# A minibinder against Pseudomonas prophage PssSM-01

The target was a protein sequence from the Pseudomonas prophage PssSM-01.

Target sequence: MENKVVIKAEMSSEQASALLASLKSEYSAALNEHWYADTYRYVPEQDRHTAIVLKNPAMGAQRRLIGALTYSLKTAK

Starting binder: SESEYERYFREMKLTREEMEEFYRSFARSRIRHARRRGASEEEIRRLRRKLRRKRREVVRLYEKGKAEEVNFEVIAKILFSN

Here is the predicted structure of the unmutated complex.
Amino acid sequence: MENKVVIKAEMSSEQASALLASLKSEYSAALNEHWYADTYRYVPEQDRHTAIVLKNPAMGAQRRLIGALTYSLKTAK
Amino acid sequence: SESEYERYFREMKLTREEMEEFYRSFARSRIRHARRRGASEEEIRRLRRKLRRKRREVVRLYEKGKAEEVNFEVIAKILFSN
């Protein structure tokens, strides 16, 4: 059974852009920290990104928010 | 939809400054893990040269005026390739 948390938040485009930049930085840093870790050393490269995200749910959430913010900023006006 | 957000994630652009931060984090992590696996100082020197070549490859995209085409997926492909 899938449990979902739905959030709705209104913010300025300046706030959204700043949050997007912060999320990009954090996601990139997390990916870099995990890519060569022993946990994933023998995971094939084509599967490793997915494996990392599965093992780190916060990265999955960041990924989804990055996508949503990118979309919303493109469609805002 | 979830597939639309995934596409926008893959296409997210990085500014030159964001790319440099990504590279520094990538290089630091890559060296740290190599040392933990027992890499010699000669192996570390070769790795640093390889990492600098990868950075130059990414920087060329920004210098060619292709900044709007330099997204996370492109940078990651260059950096994480063997």

All structures and binding outcomes here were predicted by computation, and none was measured in an experiment.

## Binder helix 2 along target Lys24, Ser25 and Asn32

The first design carried E18P, replacing a glutamate in the binder's second helix that formed a salt bridge with target Lys24. Relative to the running best, here the starting binder, the swap was predicted to strongly disfavor complex formation. The variant could not be placed on the target with confidence, so its contacts were unknown. Proline has neither a charge nor a backbone amide hydrogen, so it may have cost the salt bridge and disturbed the helix as well.

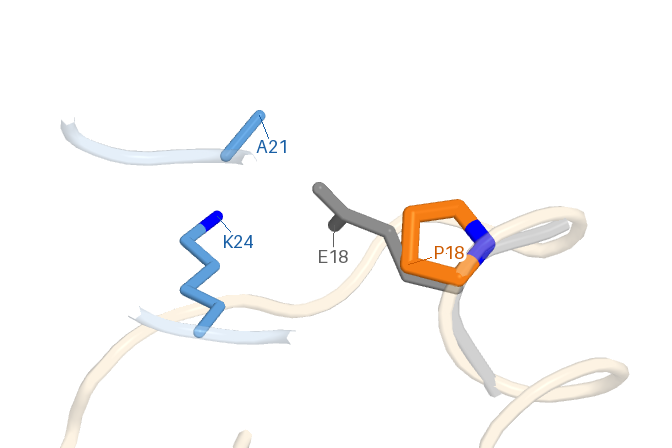
E18P laid onto the earlier pose, with the old side chain in gray, the new one in orange, and target Ala21 and Lys24 in blue. Here and below, any dashes link polar atoms that lie close in one sampled model; the description keeps to bonds found in a majority of the models.

One turn along the helix, E21V replaced a glutamate that was hydrogen-bonded to target Ser25. Introducing it left predicted binding about the same, and the swap was not kept. The valine only grazed that serine, binder Phe72 lost its packing against target Tyr27 and His49, and binder Arg10 came near the like charge of target Arg63. The hydrogen bond was apparently dispensable.

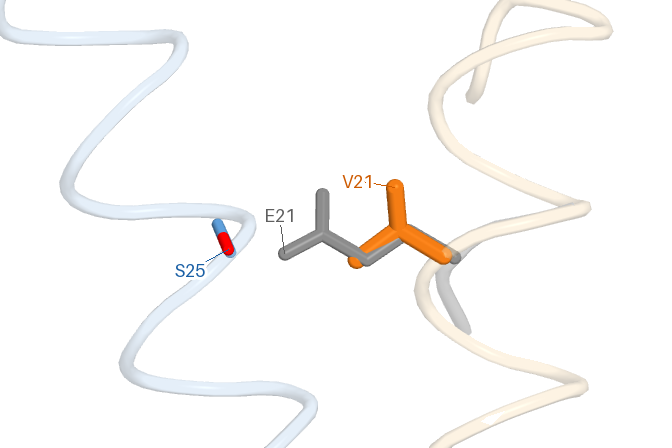
E21V beside target Ser25.

The swap S25E changed the binder's own Ser25, a hydrogen-bond partner of target Asn32. According to the prediction, this variant bound worse than the running best. The glutamate made little contact with Asn32, and binder Phe72 again parted from target Tyr27 and His49. A short hydroxyl side chain probably suited the spacing here better than a longer, charged one.

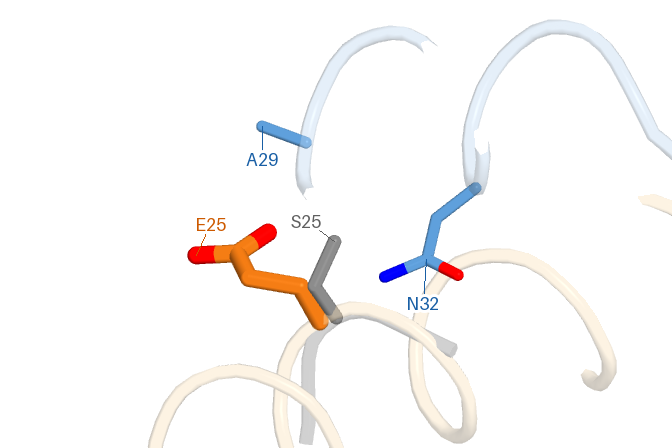
S25E with target Ala29 and Asn32.

## The aromatic residues at binder positions 8 and 22

In the binder's first helix, Y8K replaced a tyrosine that lay against target Gly67, Thr70, Tyr71 and Lys74. Bearing this swap, the binder was expected to bind less strongly. The lysine kept only the contacts with Gly67 and Tyr71, while nearby binder Tyr5 lost its hold on those same two residues. One plausible reason was that a long, positively charged side chain sat poorly on a largely uncharged patch bordered by target Lys74.

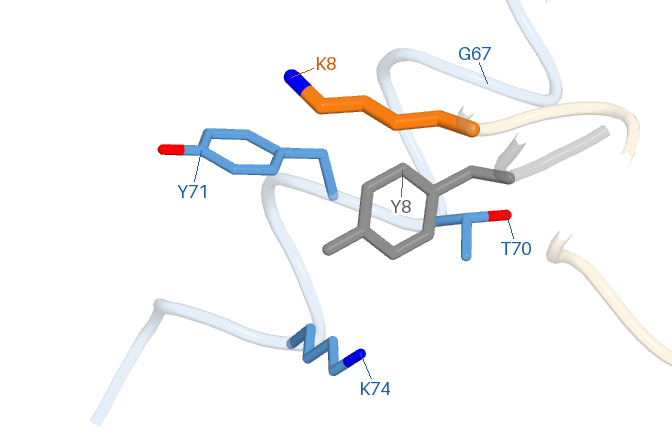
Y8K with target Gly67, Thr70, Tyr71 and Lys74.

In the second helix, F22S removed a ring that rested on target Ser28 and Asn32, at a position that also made a backbone hydrogen bond to Asn32. The modelled interface was likely about as good as that of the running best, which stayed in place. The serine kept the backbone bond and added hydrogen bonds to both target residues. Elsewhere, binder Glu2 paired with target Lys4, and binder Phe80 reached target Asn32. In this sequence background, the new contacts may have offset the lost packing.

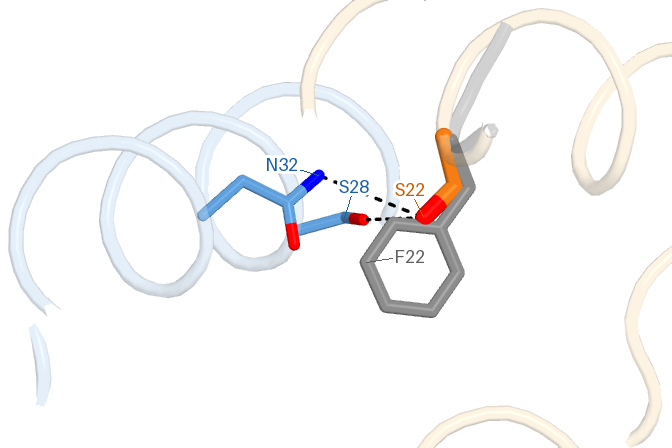
F22S with target Ser28 and Asn32.

The next design, F22L, put leucine in place of the same ring over target Ser28 and Asn32. Compared with the running best, it seemed in the prediction to disfavor complex formation. The leucine scarcely reached either residue, and the backbone hydrogen bond disappeared. Despite a few gains elsewhere, the links from binder Glu21 to target Ser25 and from binder Arg32 to target Glu33 also went. The branched side chain may have changed how the helix sat, suggesting that hydrophobicity alone was not enough on this polar surface.

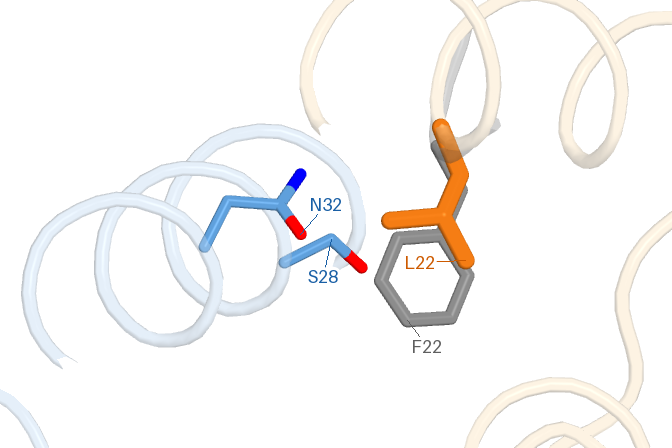
F22L with target Ser28 and Asn32.

## Around target Lys24 and Tyr27

The swap L14M lay in a short binder strand, where leucine only brushed target Lys24. Introducing methionine left computed binding essentially intact, and the running best did not change. The flexible side chain settled against Lys24, while binder Phe72 lost contact with target Leu31. These changes may have cancelled, or both may have been minor.

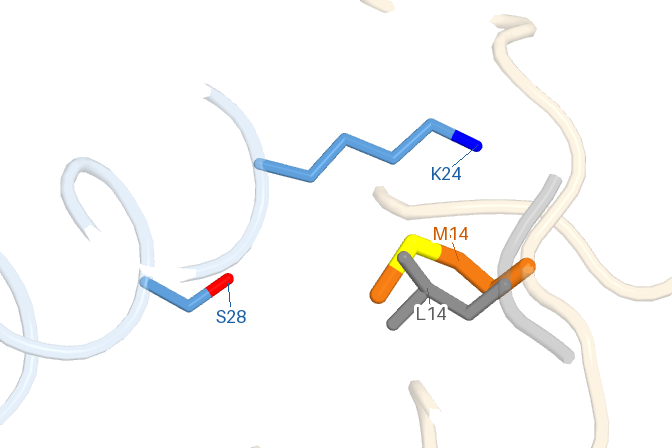
L14M with target Lys24 and Ser28.

F9Y added a hydroxyl to a ring in the binder's first helix that nestled against target Tyr27, Arg63 and Ile66. The prediction had this variant binding worse than the running best. The tyrosine hydrogen-bonded to Tyr27 and still lay against it and Arg63, but no longer against Ile66. Among other shifts, binder Phe72 left target His49. Accommodating the hydroxyl probably drew the ring away from a nonpolar contact worth more than the new hydrogen bond.

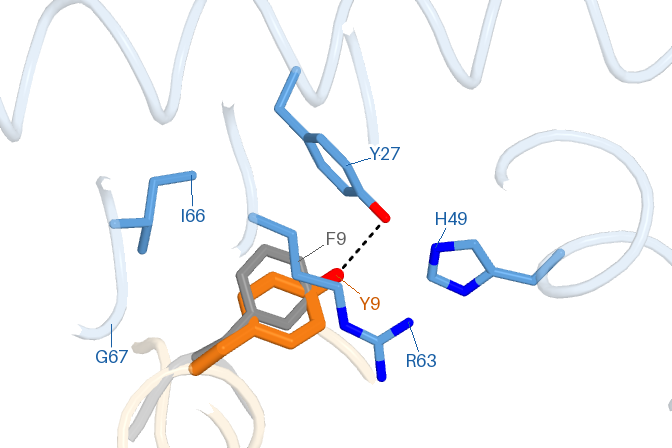
F9Y among target Tyr27, His49, Arg63, Ile66 and Gly67.

With E18Y, the binder glutamate that paired with target Lys24 became a tyrosine. Carrying this swap, the binder was predicted to bind far less strongly. No reliable placement on the target emerged. Tyrosine fits a helix much more readily than proline, so the similar outcomes pointed to the loss of the carboxylate and its salt bridge as a shared cause, although the ring's bulk may also have mattered.

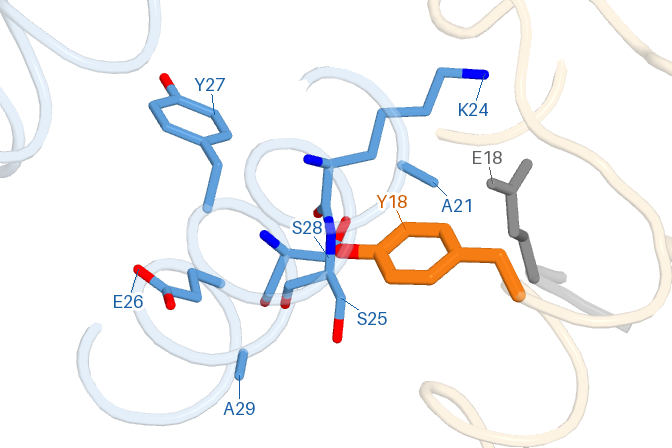
E18Y laid onto the earlier pose, with target Ala21 and Lys24 through Ala29.

## The binder's tail and the loop at position 67

At the binder's C-terminus, N82V replaced an asparagine that was hydrogen-bonded to target Glu45. The predicted interface was likely on a par with that of the running best, and the swap was set aside. The valine found no lasting partner, and binder Phe72 lost contact with target His49. A hydrogen bond at a chain end, where motion and water compete with it, probably contributed little.

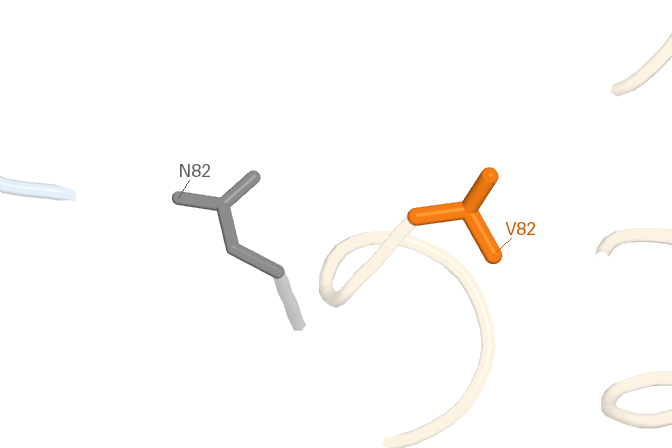
N82V, with the old binder laid onto the new pose and no target residue close enough to draw.

A67V enlarged a binder loop alanine that had no persistent contact with the target. Relative to the running best, the swap was predicted to favor complex formation, and this design became the new running best. The valine did not engage the target either. Elsewhere, salt bridges formed from binder Glu11 to target Lys74 and from binder Glu73 to target Arg63, and binder Phe80 met target Asn32. Binder Tyr5 and Phe72 lost contact with target Tyr71 and His49, respectively. The effect was presumably indirect, perhaps a small adjustment in how the binder's helices were held.

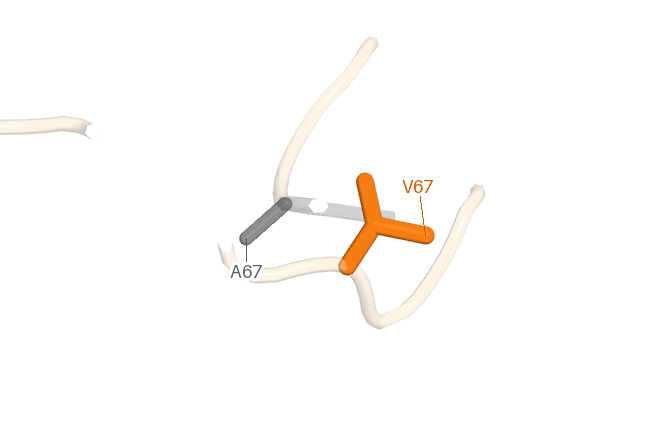
A67V, with no target residue close enough to draw.

## Binder positions 8 and 22 in the presence of Val67

On the A67V design, Y8G removed the side chain of binder Tyr8, which now rested on target Gly67 and Tyr71. Introducing glycine raised predicted binding, and A67V/Y8G became the running best. The glycine only skimmed target Gly67, Thr70 and Tyr71, and the recently gained contacts of binder Glu73 and Phe80 disappeared. The contacts therefore did not explain the gain. Having no side chain here may have let the first helix settle more comfortably than tyrosine or lysine allowed, though lysine had been tried only without A67V.

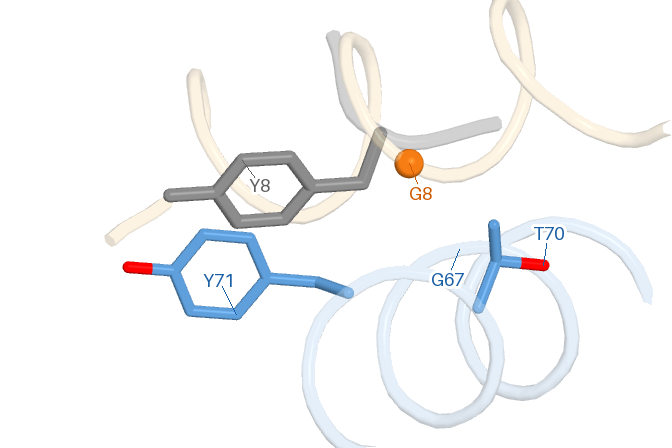
Y8G with target Gly67, Thr70 and Tyr71.

F22S was then made on A67V/Y8G, where binder Phe22 still covered target Ser28 and Asn32 and kept its backbone hydrogen bond to Asn32. According to the prediction, this variant bound far worse than the running best. The serine retained the backbone bond and hydrogen-bonded to Ser28, but lacked the additional bond to Asn32 seen earlier. Binder His33 gained a bond to the backbone of target Glu33. These modest differences did not readily account for so large a drop. The altered binder may have depended more on the ring's packing, so that a swap tolerated in one background became costly in another.

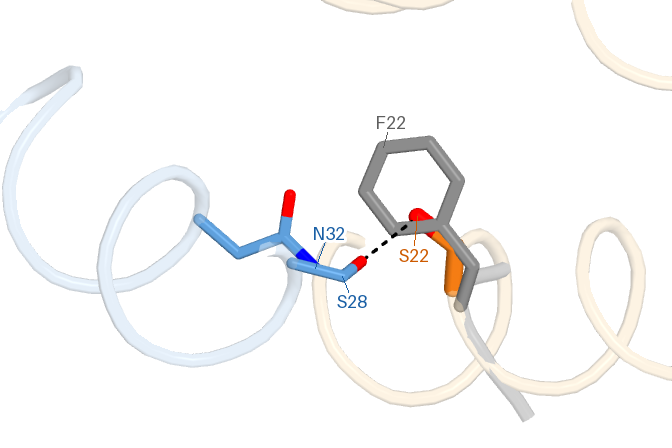
F22S in the A67V/Y8G design, with target Ser28 and Asn32.

## Binder helices 4 and 2 outside the contact surface

V74E placed a charge in the binder's fourth helix, at a valine with no stable target contact. With this swap, the binder was expected to bind with about the same strength, and the running best stood. The glutamate likewise found no target partner, which probably explained why its charge mattered little.

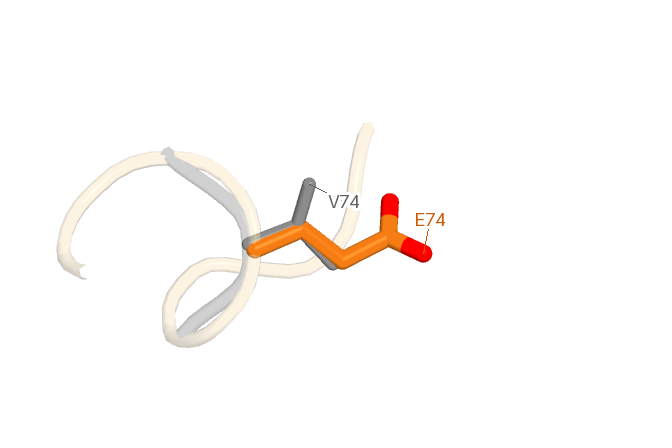
V74E, with no target residue near enough to show.

In the second helix, A27R replaced a binder alanine that also made no regular contact with the target. The computed interface was likely equal to that of the running best, and the swap was not carried forward. The arginine formed no lasting interaction with the target, suggesting that this position had room for a long, charged side chain but offered it nothing to bind.

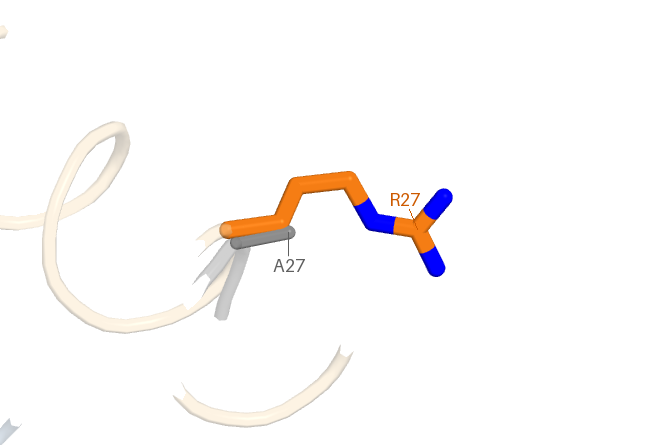
A27R, with no target residue near enough to show.

## Binder helix 1 beside target Tyr71 and Lys74

E4L exchanged a binder glutamate that leaned on target Tyr71 for leucine. Against the running best, the swap seemed to leave predicted complex formation unaffected, and it was not kept. The leucine made only glancing contact with target Gly67 and Tyr71, and binder Glu2 lost its salt bridge to target Arg64. This end of the helix apparently tolerated small losses, and the added hydrophobic surface found nothing to pack firmly against.

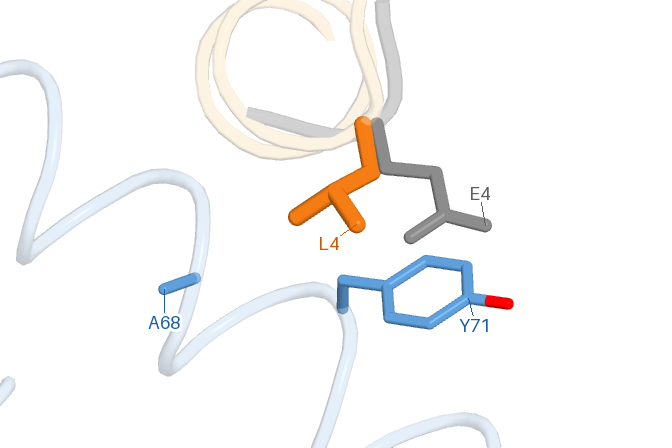
E4L with target Ala68 and Tyr71.

E11Q neutralized the binder glutamate that formed a salt bridge with target Lys74. Introducing it left modelled binding about where it had been, and the running best was retained. The glutamine hydrogen-bonded to the same lysine, so a neutral polar partner appeared to be sufficient there.

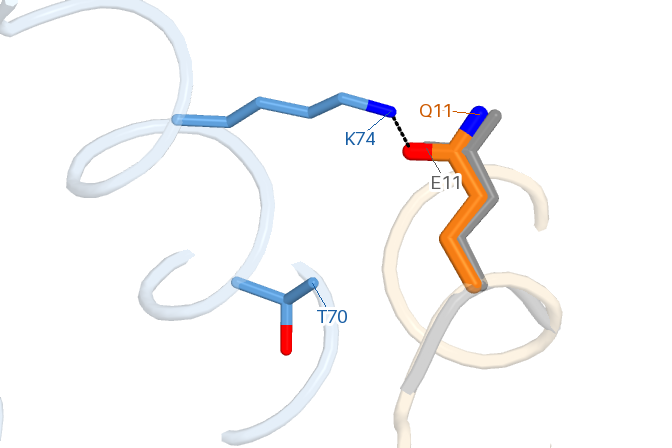
E11Q with target Thr70 and Lys74.

## The interface as a whole

The best design overall was A67V/Y8G. Its predicted binding was far better than that of the starting binder, and its interface was modelled with confidence.

Final binder: SESEYERGFREMKLTREEMEEFYRSFARSRIRHARRRGASEEEIRRLRRKLRRKRREVVRLYEKGKVEEVNFEVIAKILFSN

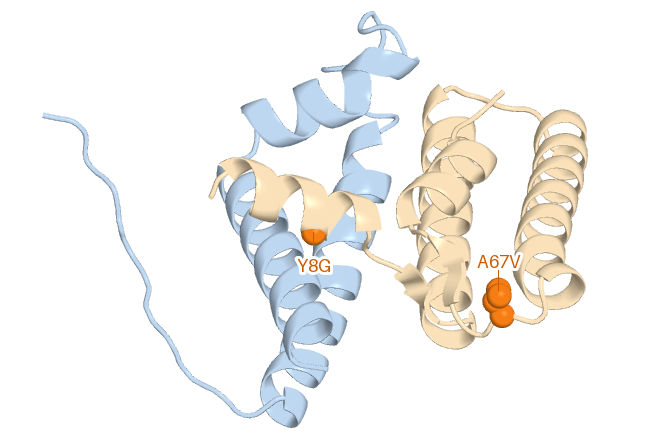
The whole final complex, with the target in pale blue, the binder in pale orange, and the changed positions, Y8G and A67V, as orange spheres.

The predictions favored a binder with glutamate at position 18 to pair with target Lys24, and with two well-placed rings: Phe9 against target Tyr27, His49, Arg63 and Ile66, and Phe22 across target Ser28 and Asn32. They also favored a small hydrogen-bonding residue at binder position 25, facing Asn32. Valine in the loop at binder position 67 and, in its presence, glycine at position 8 were preferred even though neither gripped the target. Binder Met12, Phe26, Phe72 and Phe80 supplied further packing in the model, but were never varied.

Binder positions 4, 11, 14, 21, 27, 74 and 82 each tolerated the one swap tried, with no clear gain. The predictions argued against proline or tyrosine at binder position 18, a ring hydroxyl at 9, glutamate at 25, lysine at 8 and leucine at 22. Serine at 22 was tolerated only in the starting background, which left phenylalanine as the favored residue there.